A phenylalanine on a β-strand, next to a helix with several hydrophobic side chains, marks the binding site on this target, a nucleotidase from the Terrabacteria group. The binder is a 69-residue miniprotein. Every structure and every effect on binding described here is predicted by computer, not measured.

Target sequence: MRLGIDLDGVVADFDNCWLDRYHSEFGGERMSTPIEWDGLHRLTHFPDMPAFWDWVRLRRIFRQLEPIPGALAGLRSLAADGHDIVIISAKFDWAIPETLEWIAEHRLPTREIHFRGDKHEVACDVYLDDSPIALPNFVKERPEALVCRMVAPWNTPIDGAVDIPDWDRFLTVVADREPVGDVAQR

Starting binder: MKKLNMTKKELLYMLFAILAYFEDDDVIRVYIKNKDGKIFHFVFKNKETVLELIIKVENGKIDDEEEEE

This is the structural model for those sequences.
């Protein structure tokens, strides 16, 4: 199957990285993981999101992310089973080179990478994403696809999407989607 | 001038990362949709082609990736 996989919050741990870096650079106690999708600057001394993103950019934070637990092993297992791993990530233009460096360093088993906001326009059999914006669009625009929500504090259950608390559960859900025997030919 | 808002330095970092990522007989496809809705399709077919592109970028001869062959 073609598996459309998000990066940030699914494979790459953006929030813990910037929170740790913010605490290290500006002091104070380590903040809790954000519970909202946007407005991250409100957890910081930055006046707005543009100032927050300038700091992220200047520190090359997207280059320095840790993998989400189970993500790399899970992707390698899915690729070994014959699935096509398709990366679909919404990134600012300035973040694209750093993201490709990160993908290369961690040897992600993908050969097709899309940088865009309208992710549902990339046809996949399965989508895994944490975005409260992308997930409804997948359900609406790709009714034939298996839409998987990576459970996080900043999203909630969505009708037509399967809840995925971790990578072990995602592997199970993908295996259950497969027809008995070999992967279906397209 | 530039279709993808990238500096020369950023483009070189990307190309070196792609070069290091290659396995033998590998093809890597990168698609970037810009704000105007245009899709840039980069096909990296082999290490030699990527090396040639790095040289062209360093010499100021190419601001964009090559299109599909």

The binder's first strand pairs with the target strand carrying that phenylalanine, F115, while its first helix lies against the target helix. Each mutant is compared with the parent sequence, meaning the best design so far.

## Mutant 1: Y21R/Y31F

Binder Y21, in the helix, contacts target I103 and A104 and hydrogen-bonds to R111 and the backbone of L108 and T110. Binder Y31, in the strand, lies against target E112 and H114. The mutant ranks about level with the parent sequence. R21 keeps only the A104 contact, while F31 does everything the tyrosine did, suggesting that neither hydroxyl is essential.

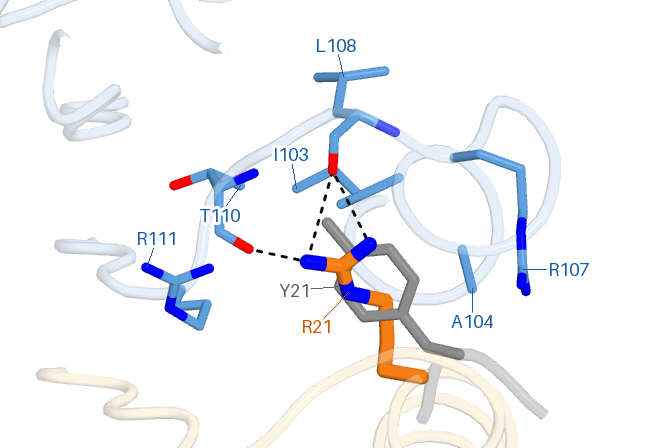
Y21R, with the old side chain gray, the new one orange, and target residues including I103, A104 and R111 blue. These views use one predicted model apiece and draw its polar contacts as dashes; only those that persist from model to model count as bonds in the text.

## Mutant 2: I28F

Binder I28, in the strand, rests against target R111. Predicted binding is essentially unchanged. The ring also reaches target I113, apparently to little benefit.

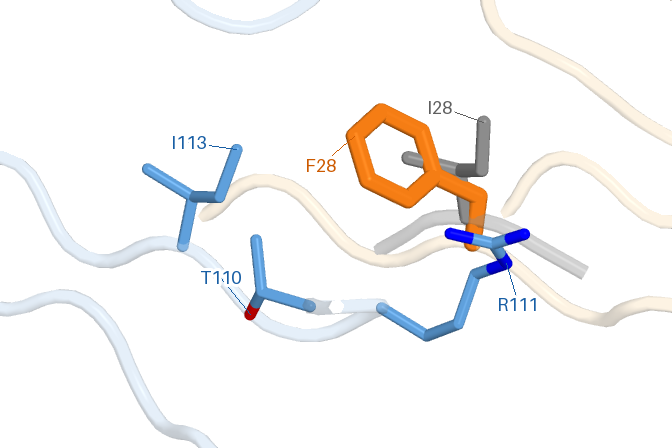
I28F beside target T110, R111 and I113.

## Mutant 3: Y21V/K33E

This replaces Y21, with its hydrogen bonds to the target loop, and reverses the charge of binder K33, which forms salt bridges with target D118 and E121. The pair is computed to be neutral. V21 touches only A104. E33 loses the salt bridges but keeps its backbone pairing with F115 and hydrogen-bonds to the target G117 backbone. Elsewhere, binder M14 leaves target L100, while binder Y13 gains hydrogen bonds to target R60 and E101, which may offset the losses.

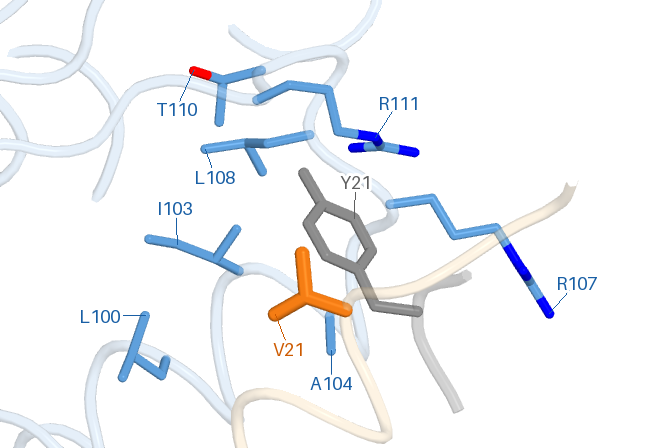
Y21V near target I103, A104, L108 and T110.

## Mutant 4: E23D/I28V

Binder E23, in a loop, only grazes target R107 and R111, and I28 leans on R111. Shortening both leaves the ranking much the same. D23 forms a salt bridge with R107, but V28 makes scant contact and Y21 loses its bonds to the target backbone. Gains and losses may cancel.

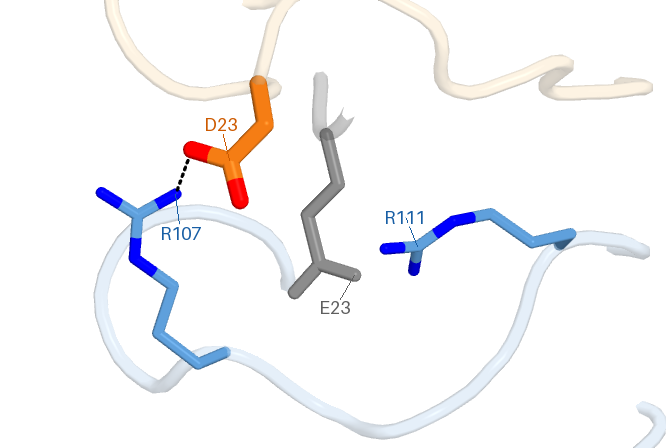
E23D with target R107 and R111.

## Mutant 5: V30K/Y31F

Binder V30 sits against target F115, and Y31 pairs through its backbone with target I113 and F115. This mutant is a far poorer predicted binder. It cannot be placed reliably on the target, so its contacts are unknown. Because Y31F is tolerated in mutant 1, suspicion falls on V30K, although it is not tested alone. Burying a charge against an aromatic ring could be costly enough to disrupt the strand pairing.

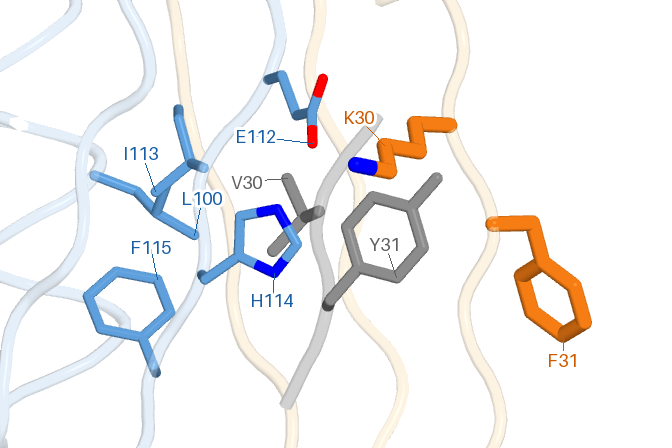
V30K/Y31F laid onto the parent sequence's pose, with target L100 and E112 through F115.

## Mutant 6: Y13F/A20L

In the binder helix, Y13 brushes target R60 and E101, and the A20 backbone hydrogen-bonds to target R107. The computed effect is negligible. F13 meets target P97, while L20 loses the hydrogen bond, perhaps an even trade.

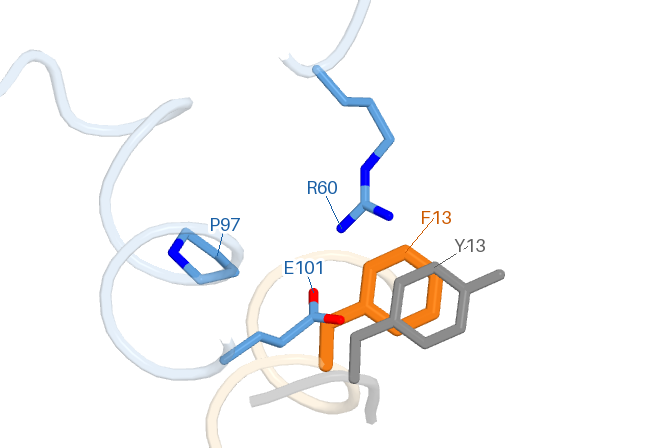
Y13F with target R60, P97 and E101.

## Mutant 7: Y21R/E23R

Arginines replace binder Y21, which bonds to the target loop, and E23, which lies near that loop's R107 and R111. The mutant ranks alongside the parent sequence. This time R21 retains contact with I103 and A104 and bonds to the L108 and T110 backbone. R23 approaches the like-charged R111, a repulsion that water may soften.

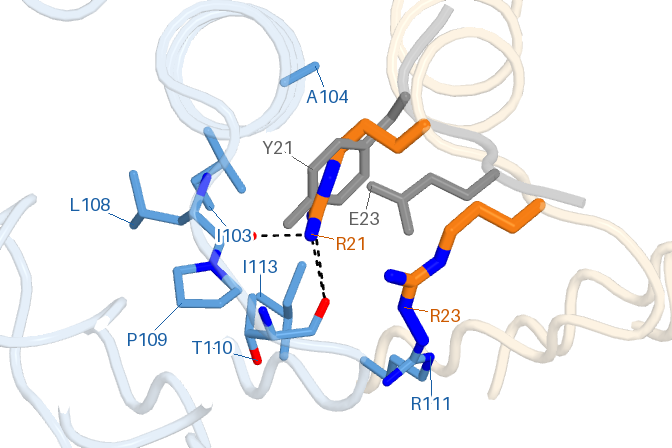
Y21R/E23R near target I103, A104, L108, T110 and R111.

## Mutant 8: Y13F

Here the only change removes the hydroxyl of binder Y13, at the fringe of target R60 and E101. Predicted binding holds steady. F13 is just as loosely engaged, so the hydroxyl seems to contribute little.

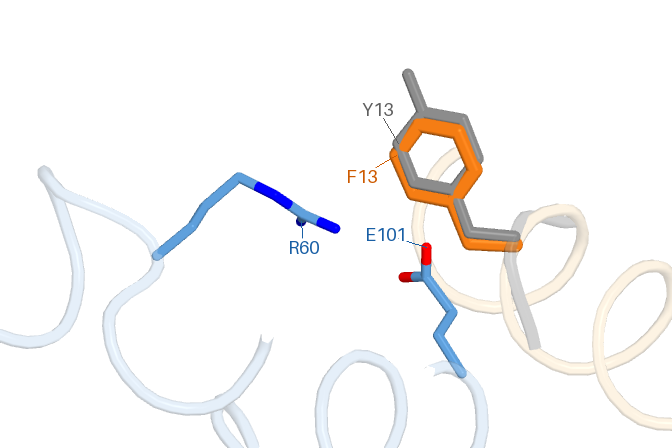
Y13F beside target R60 and E101.

## Mutant 9: A17L/Y21T

Binder A17 faces target L100 and E101, and Y21, a turn along, reaches from I103 and A104 into the target loop. The mutations are computed to make little difference. L17 keeps alanine's partners, and T21 touches only A104. The helix appears to accept a range of side-chain sizes.

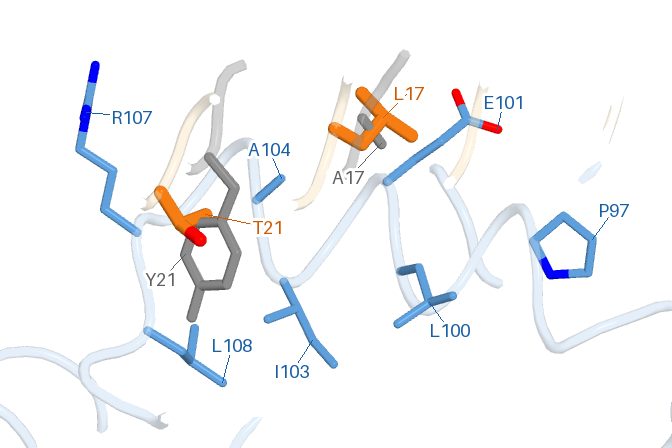
A17L/Y21T along target L100, E101, I103 and A104.

## Mutant 10: K33S

Binder K33 pairs with the charges of target D118 and E121 but also lies near the positive R116. The serine mutant ranks no better or worse. It keeps the F115 backbone bond and the R116 contact without either salt bridge. As in mutant 3, those bridges seem dispensable, possibly because removing the lysine also relieves repulsion.

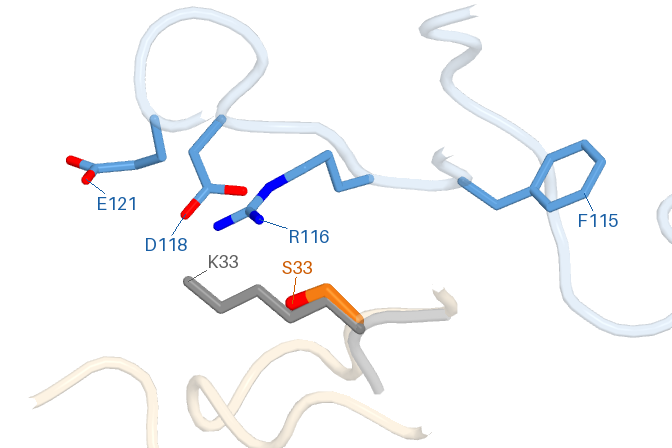
K33S with target F115, R116, D118 and E121.

## Mutant 11: D26T/I28W

Binder D26, in a loop, forms a salt bridge with target R111, which I28 also touches. The mutant is a comparable predicted binder. T26 loses the bridge, and W28 reaches target I103, A104 and I113. Meanwhile Y21 loses I103 and its bonds to the target backbone, so the large rings may compete for space.

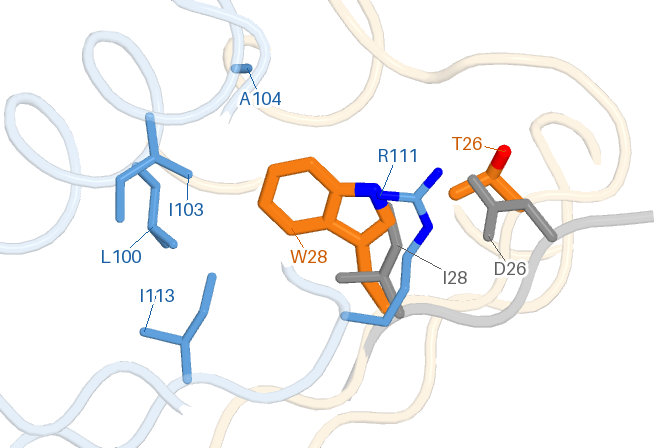
D26T/I28W near target I103, A104, R111 and I113.

## Mutant 12: M14L/A20E

Binder M14 contacts target L100, and A20 bonds through its backbone to target R107. The ranking hardly moves. L14 keeps the L100 contact and seems an adequate hydrophobic substitute. E20 only skims R107 and forms no salt bridge.

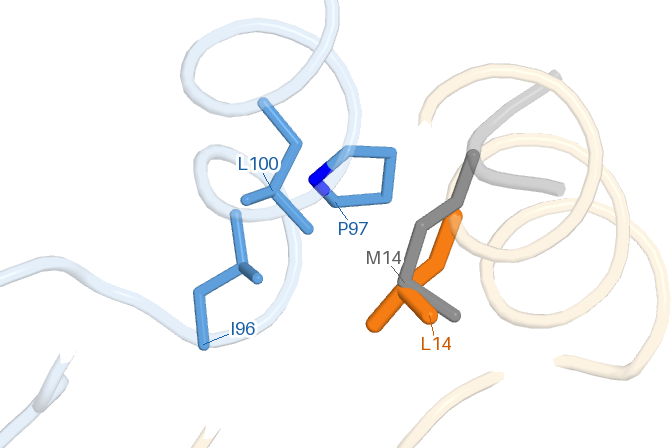
M14L with target I96, P97 and L100.

## Mutant 13: Y21F/D26V

These mutations remove the binder's Y21 hydroxyl, which bonds to the target loop, and the D26 charge that pairs with R111. Together they are computed to be neutral. F21 settles among target L100, I103, A104 and I113, V26 still touches R111, and binder Y13 gains bonds to R60 and E101. These contacts may compensate for the lost polar ones.

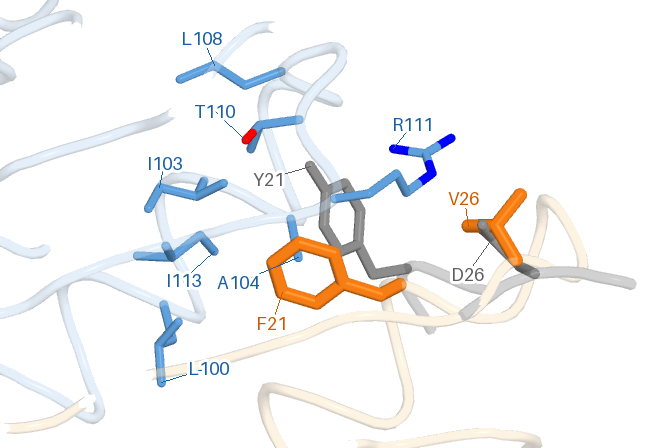
Y21F/D26V near target L100, I103, A104, R111 and I113.

## Mutant 14: M6L/Y13R

Binder M6, in the loop before the helix, touches target I96, while Y13 has only glancing contact with R60 and E101. This mutant is a better predicted binder and becomes the parent sequence. L6 now lies against target D93. R13 runs along P97 and forms a salt bridge with E101, despite the nearby positive R60. That bridge, which neither tyrosine nor phenylalanine can make, is a plausible cause, but neither mutation is tested alone.

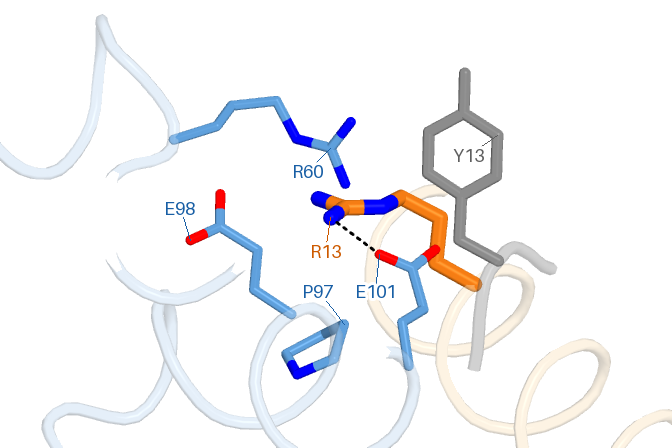
Y13R with target R60, P97, E98 and E101.

## Mutant 15: E67F

Binder E67 lies in the acidic C-terminal tail and has no persistent contact with the target. The mutant ranks far better than the M6L/Y13R parent sequence and replaces it. F67 has no persistent contact either. Binder N5 gains a hydrogen bond to target D93, but the contacts do not explain so large a change.

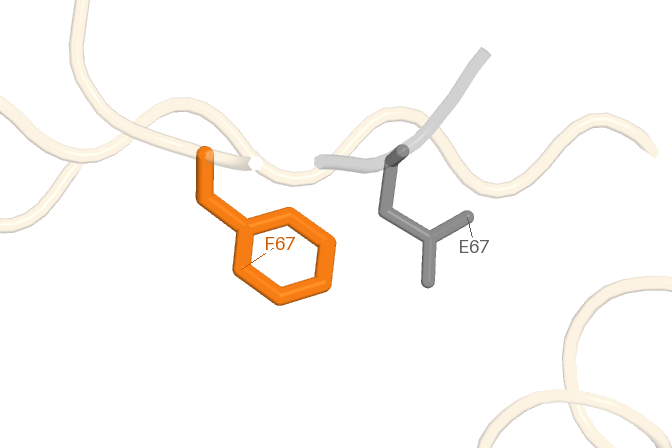
E67F, with the previous binder laid onto the new pose and no target residue close enough to draw.

## What this target wants from a binder

The best design carries M6L/Y13R/E67F. It is a far better predicted binder than the start, and its interface is modelled with confidence.

Final sequence: MKKLNLTKKELLRMLFAILAYFEDDDVIRVYIKNKDGKIFHFVFKNKETVLELIIKVENGKIDDEEFEE

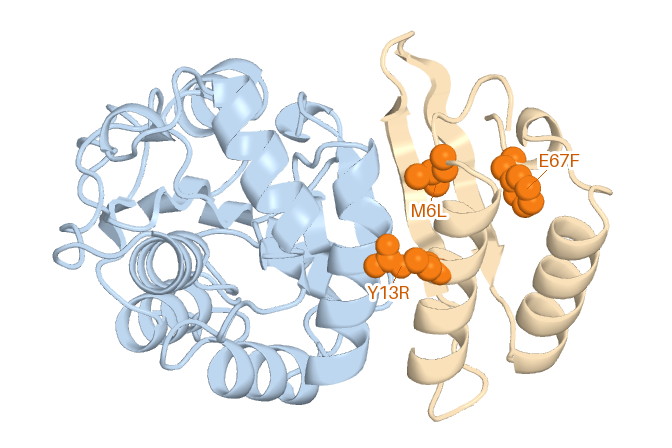
The final complex, with the target pale blue, the binder pale orange and the side chains from M6L/Y13R/E67F as orange spheres.

The predictions favor a binder strand whose residues 29, 31 and 33 pair with the backbone of target R111, I113 and F115, with hydrophobic side chains at binder positions 30 and 32 against F115. In the binder helix, nonpolar residues at 14 and 17 cover target L100. Arginine at 13, reaching target E101, is favored in combination with leucine at 6. Phenylalanine is strongly favored over glutamate at 67, although it lies outside the modelled interface.

Binder positions 20, 21, 23, 26, 28 and 33 tolerate the substitutions tried, and adding bulk or salt bridges among them brings no predicted gain. The change to avoid is most likely a charge at position 30, where the predictions favor keeping a hydrophobic side chain such as valine against the target's F115.